The target is a DNA-binding MarR family transcriptional regulator from Actinomycetes.

Target sequence: MDSELADLVHRVGRRLKHGYAAGFAPLGLSPGQARALGAIARAGEPLRMVQLADALRIAPRSVTSVIDSLEEAGFVRRDVDPANRRSTLVSLTREGQDAVTEVAEIRRDVATHTFGVLTEEQQGRLADLLRAVDAD

Starting minibinder: NATRDAIEVAKTIREGPPELEALEEQLALIRRVKRQFSDNISAYPLARHVERHLERAIAAAGRDPAAFRYHVRLAHIAASVLEAVLRQILAEEQ

Folding the sequences together gives this model.
Amino acid sequence: MDSELADLVHRVGRRLKHGYAAGFAPLGLSPGQARALGAIARAGEPLRMVQLADALRIAPRSVTSVIDSLEEAGFVRRDVDPANRRSTLVSLTREGQDAVTEVAEIRRDVATHTFGVLTEEQQGRLADLLRAVDAD
Amino acid sequence: NATRDAIEVAKTIREGPPELEALEEQLALIRRVKRQFSDNISAYPLARHVERHLERAIAAAGRDPAAFRYHVRLAHIAASVLEAVLRQILAEEQ
Repeated sequence: MDSELADLVHRVGRRLKHGYAAGFAPLGLSPGQARALGAIARAGEPLRMVQLADALRIAPRSVTSVIDSLEEAGFVRRDVDPANRRSTLVSLTREGQDAVTEVAEIRRDVATHTFGVLTEEQQGRLADLLRAVDAD
Repeated sequence: NATRDAIEVAKTIREGPPELEALEEQLALIRRVKRQFSDNISAYPLARHVERHLERAIAAAGRDPAAFRYHVRLAHIAASVLEAVLRQILAEEQ
């Protein structure tokens, strides 16, 4: 039972990951890049690189690579922080905001596809159970 | 073979002319593919992506040339990715 449950959760997680990767490919985004765009959007204001690294729980060097890729794609811009000239601020471009909207639509499509065999009540019960397992 | 037919649809869309009547025909084709692959986690979101951009291109036609070109371009790119995914599905069926 415990081994079977863990295997099922793992398989559902892989299914979600595959759907996200497929859905984001036309935008030229990896799942990690899409997560970074979402984090910038949720902040609602320009972020320092260290704030973004903390939000994504990745090393600062890794965040620089992701931001370089997103800037090259035209989704983010860097600006000098007027309060601290040694710092840079990262914000979404108009194209980045549009990409965030499309990422949200894709995530919704994948979620609807994955969990749509369940009723809304069953989905709610599943979510409650998963929160209980995920709680510390 | 349903997967081969879907591959031809993706190719038709990728190569399709950016004209309203052609886009409407492409939309009908992709909706069929979307229903056919409704249980496939990779193909469904791509087919839905193609559908969404075709719908938006049709809505922009004759009104917003920049939006029209953007959505046609995105539909073509998504169709190319869908074609690749469908070819992988076909290979796995063999």

All structures and binding effects described here come from computation rather than experiment.

The first candidate carries Arg56Asn and is predicted to bind far worse than its parent, the starting design. Arg56, on the binder's third helix, forms a salt bridge with the target's Glu105. Asparagine is neutral and much shorter, so it probably cannot replace that pairing, although the mutant complex is too uncertain to inspect. Arg56 stays, since a candidate becomes the parent only by improving on it.

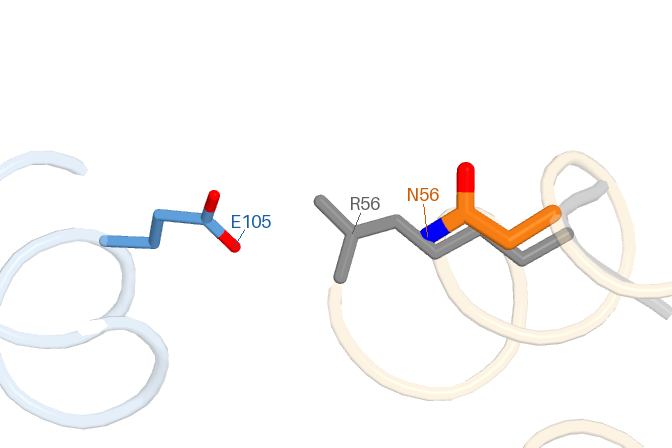
Arg56Asn beside target Glu105, with the old side chain in gray, the new one in orange and the target in blue. Throughout, dashed lines are the polar contacts of just the one model drawn; the description keeps to bonds found in a majority of the models.

Tyr44Thr, also on helix 3, makes predicted binding much worse. The parent's tyrosine rests against target His113, whereas the threonine version cannot be placed reliably on the target. A small, branched side chain likely lacks the reach and flat surface that a ring offers to histidine.

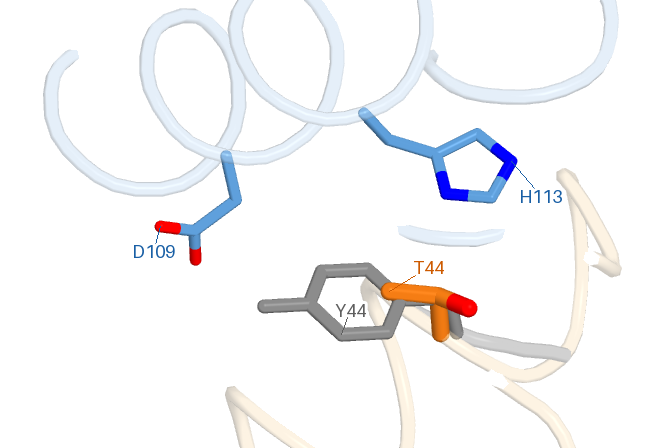
Tyr44Thr with target Asp109 and His113.

With Asn40Ser, predicted binding is about the same. This binder loop position only grazes target His113 with either side chain, so exchanging one small polar residue for another seems to put little at stake. The parent keeps Asn40.

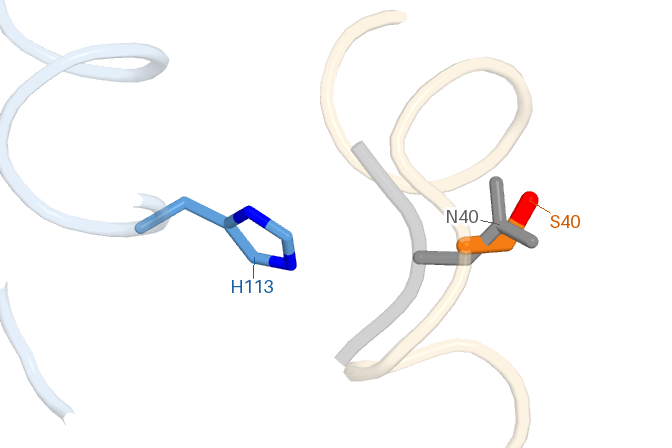
Asn40Ser near target His113.

The Arg48Met candidate is predicted to bind worse. Arg48, on helix 3, makes only slight contact with target Asp109, but opposite charges can attract without close packing. Methionine keeps much of the length and none of the charge, which may explain the loss. There is no dependable model of this complex to confirm it.

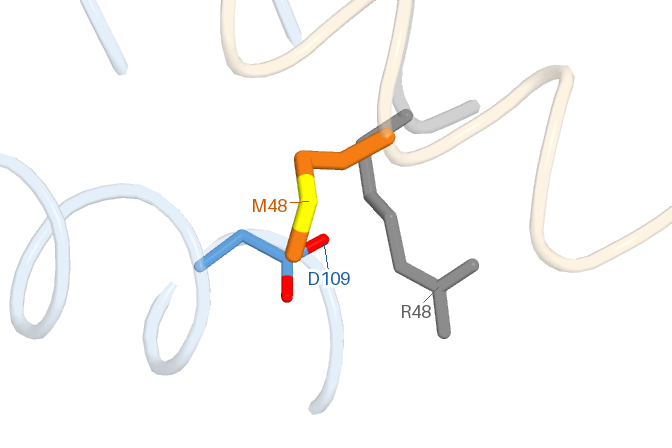
Arg48Met beside target Asp109.

On the binder's fourth helix, Leu74Val gives worse predicted binding. Leucine lies at the fringe of target Pro26 and Leu27, and with valine the binding arrangement becomes uncertain. Such light contacts do not readily explain the result. One possibility is that valine, which branches close to the backbone and suits helices less well, unsettles this part of the binder.

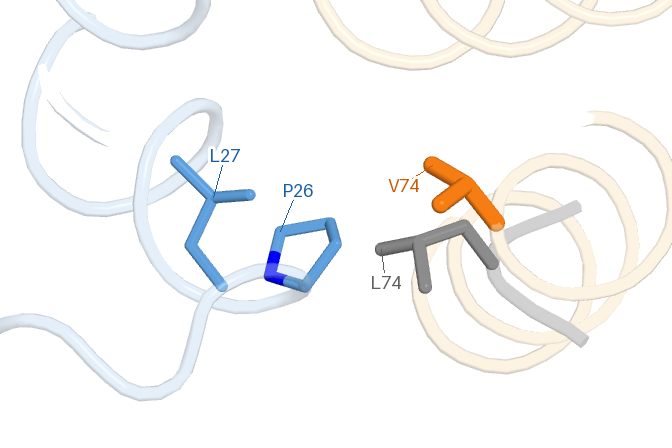
Leu74Val with target Pro26 and Leu27.

Asp39Gly leaves predicted binding essentially unchanged. The binder's loop brushes target Arg15 and His113 at this position both before and after the mutation. Aspartate might look like a useful partner for that arginine, but its easy removal suggests that the pair contributes little. The starting design remains the parent.

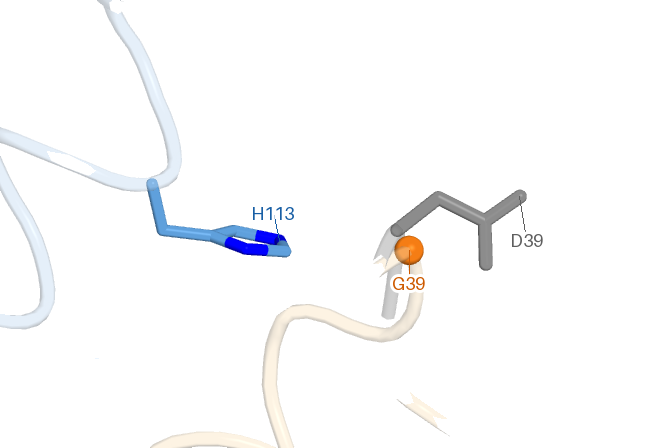
Asp39Gly near target His113.

The next candidate, Ala78Gly, is predicted to bind better. Alanine on helix 4 sits against target Pro26, and glycine retains only a glancing contact. Elsewhere, binder Ile41 gains target His18 and loses His113, while binder Pro45 gains target Gly19. Removing a methyl group may let the binder settle differently, enough to outweigh glycine's usual cost in a helix. This candidate becomes the parent.

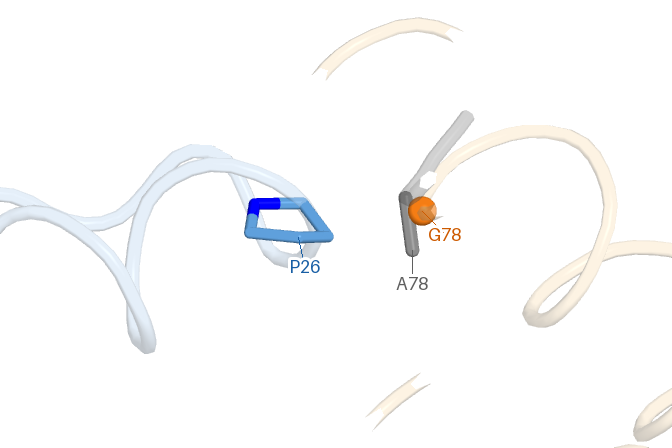
Ala78Gly beside target Pro26.

Adding His49Phe yields a candidate predicted to bind far better. In the parent, this helix 3 histidine lies against target Pro26. Phenylalanine keeps that contact and also reaches the target's Leu27 and Ile106. These residues form a nonpolar patch, which plausibly suits a hydrocarbon ring better than a polar one whose nitrogens need hydrogen-bond partners. Binder Ile41 also recovers target His113, while binder Pro45 lets go of target Gly19. The new parent carries both Gly78 and Phe49.

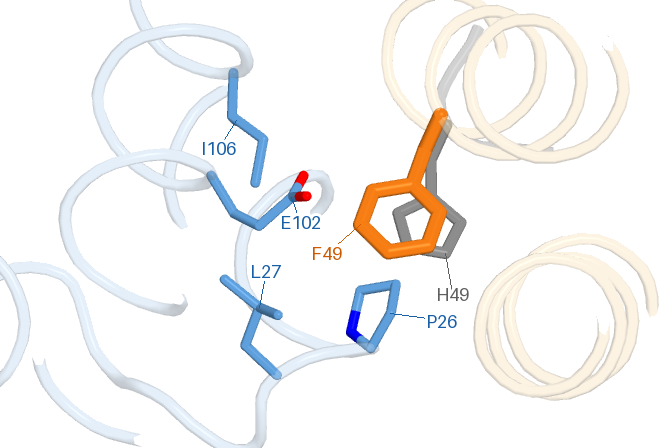
His49Phe among target Pro26, Leu27, Glu102 and Ile106.

Arg52Tyr is predicted to bind much worse than this parent. From helix 3, Arg52 forms salt bridges with target Glu102, Glu105 and Asp109, and also lies along Glu105. The tyrosine candidate has no trustworthy bound structure. A bulky, neutral ring is probably a poor substitute for a flexible, positive side chain facing a cluster of acids, and Arg52 is retained.

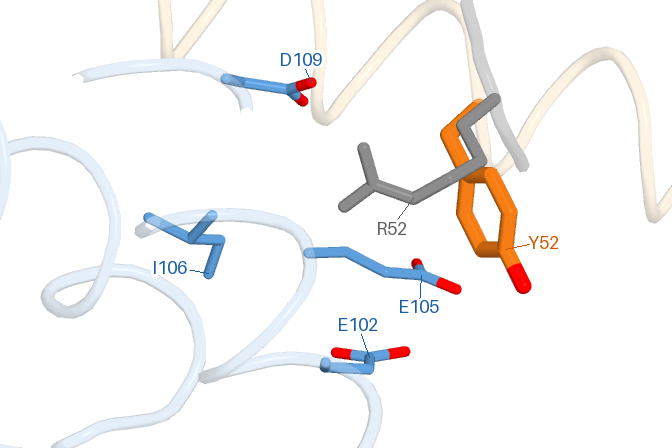
Arg52Tyr with target Glu102, Glu105, Ile106 and Asp109.

Ser38Arg makes no appreciable difference to predicted binding. This binder loop residue has a backbone hydrogen bond to target His113, which survives the mutation. The bond does not appear to depend on the side chain, and arginine adds no contact of its own, so serine stays.

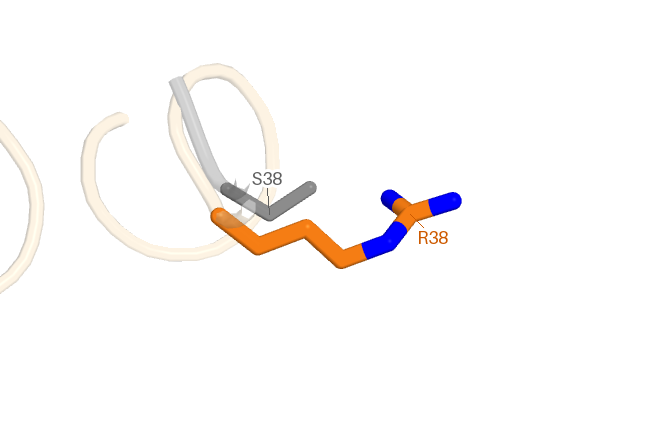
Ser38Arg in the binder, with no target residue close enough to be drawn.

The Asp39Tyr candidate is predicted to bind about as well as the parent. Tyrosine, like aspartate, only skims target Arg15 and His113. Glycine was similarly neutral in the starting design, suggesting that this loop position is insensitive to side-chain size. Asp39 is kept.

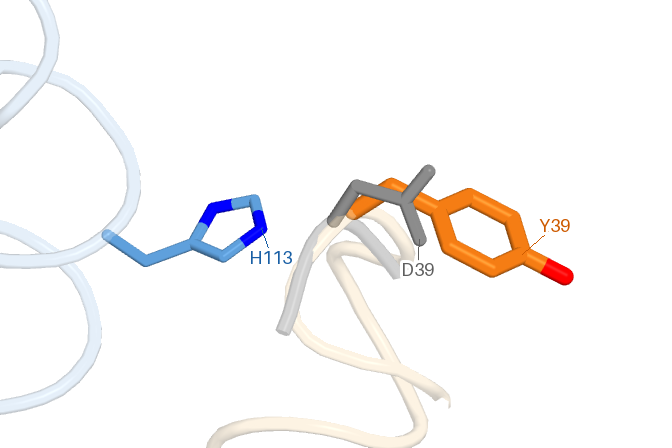
Asp39Tyr near target His113.

Next door, Asn40His leaves predicted binding roughly level. Histidine has the same marginal contact with target His113 that asparagine and serine have. None of them seems to engage the target enough to matter, and the parent is unchanged.

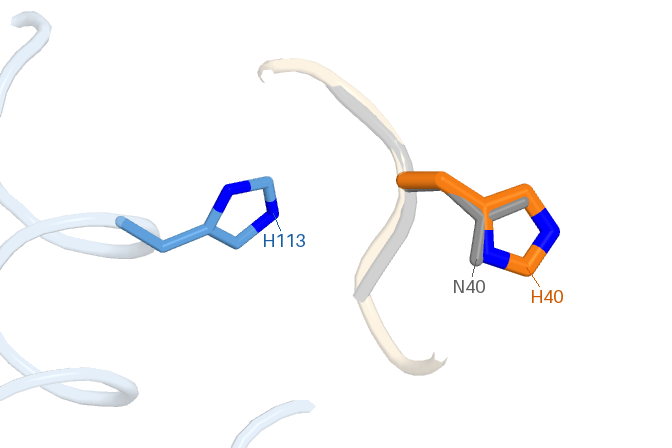
Asn40His near target His113.

With Ile77Met on helix 4, the binder is predicted to bind much as before. Both side chains lean against target Pro26. The proline ring seems content with either a branched or a flexible nonpolar neighbor here, and Ile77 remains.

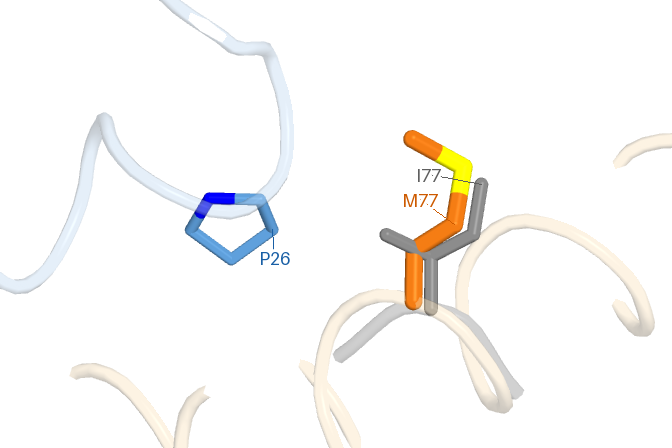
Ile77Met beside target Pro26.

Pro45Ile, on helix 3, is predicted to bind better. Proline contacts target Val110, and isoleucine extends that contact to Asp109. The larger nonpolar side chain likely covers more of the target helix, and replacing proline also supplies a backbone NH that may help the binder's own helix. In addition, a hydrogen bond seen in the starting design returns between binder Tyr70 and target Glu102. Ile45 joins Phe49 and Gly78 in the parent.

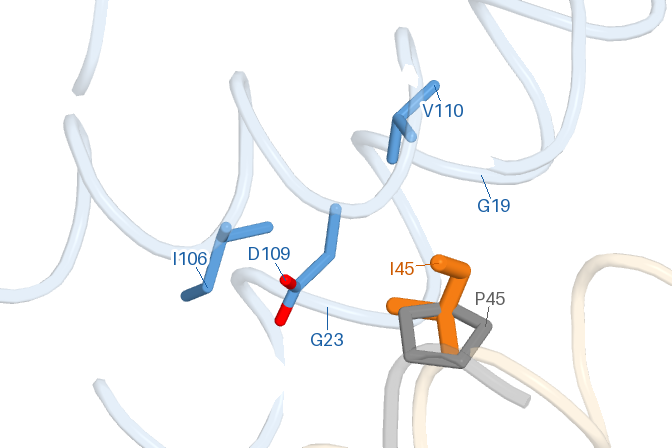
Pro45Ile among target Gly19, Gly23, Ile106, Asp109 and Val110.

Predicted binding holds steady with Arg63Glu. Neither residue maintains contact with the target from this binder loop, which probably explains why reversing the charge matters so little. Binder Val81 picks up a contact with target Ala25, without evident benefit, and the mutation is not carried forward.

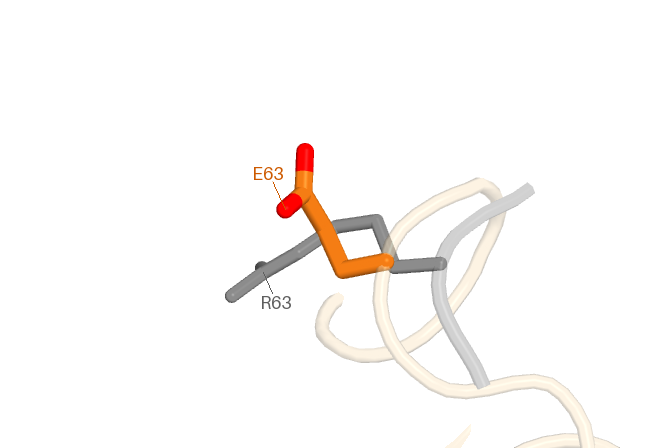
Arg63Glu in the binder, with no target residue near enough to appear.

Tyr70His, on helix 4, is predicted to bind comparably to the parent. Tyrosine's hydrogen bond to target Glu102 disappears, and histidine finds no lasting contact in its place. The bond may be worth little because water can satisfy the same groups. This also suggests that its return was not the main benefit of Pro45Ile. Tyr70 stays.

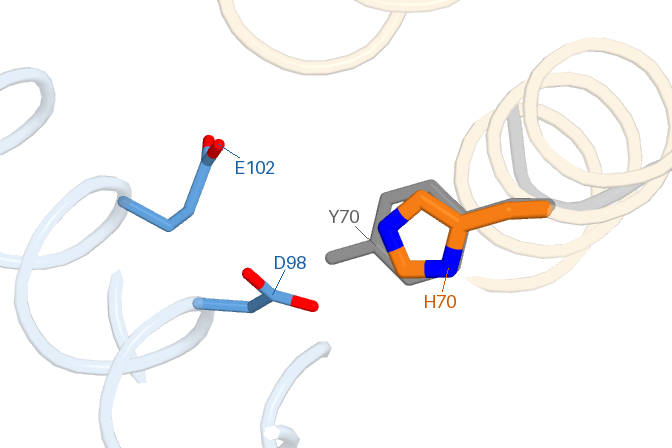
Tyr70His with target Asp98 and Glu102.

For Tyr44Phe, predicted binding is about equal to the parent's, so the mutation is not adopted. Phenylalanine lies against target His113 just as tyrosine does. Set beside the large loss with threonine in the starting design, this implies that the ring matters at binder position 44 and the hydroxyl is dispensable.

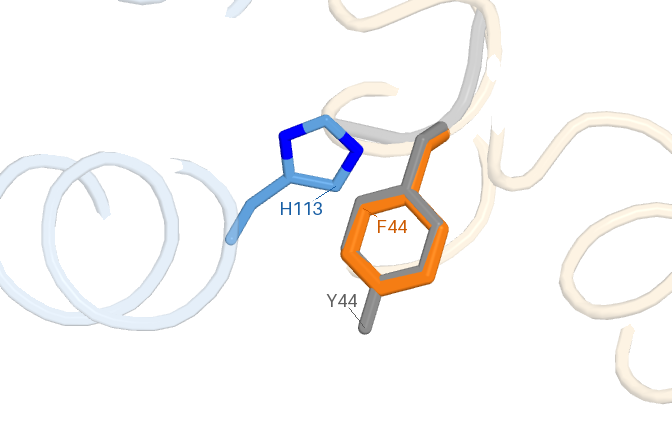
Tyr44Phe beside target His113.

The best design overall combines Pro45Ile, His49Phe and Ala78Gly. It is predicted to bind far better than the starting minibinder, and its interface is modelled with confidence.

Final sequence: NATRDAIEVAKTIREGPPELEALEEQLALIRRVKRQFSDNISAYILARFVERHLERAIAAAGRDPAAFRYHVRLAHIGASVLEAVLRQILAEEQ

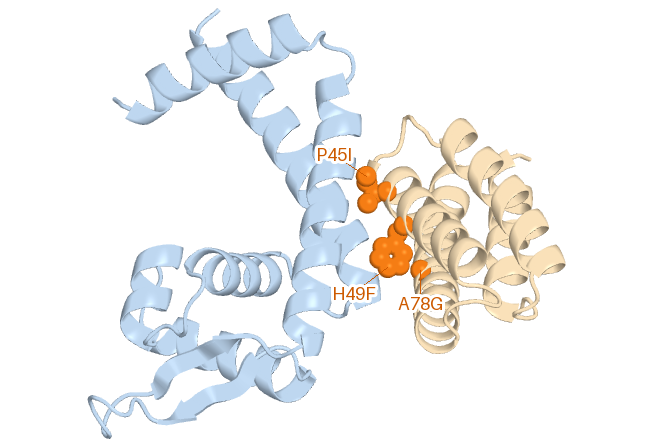
The final complex, with the target in pale blue, the binder in pale orange and the Pro45Ile, His49Phe and Ala78Gly sites as orange spheres.

Against this target, the predictions favor a binder whose third helix offers both nonpolar surface and positive charge. The nonpolar side calls for phenylalanine at position 49 against target Pro26, Leu27 and Ile106, isoleucine at 45 against target Asp109 and Val110, and an aromatic ring at 44 against target His113. Binder Ile41 and Leu46 add further packing, though neither is varied here. The charged side calls for arginines at 48, 52 and 56, all of which form salt bridges in the final model within the target's acidic stretch of Glu102, Glu105 and Asp109.

On helix 4, around target Pro26, the predictions prefer glycine to alanine at 78 and leucine to valine at 74, and accept isoleucine or methionine at 77. Binder positions 38, 39, 40, 63 and 70 tolerate the replacements tried but gain nothing from them. The changes most clearly disfavored are trading the ring at 44 for a small side chain and putting neutral residues in place of the arginines that face the target's acids.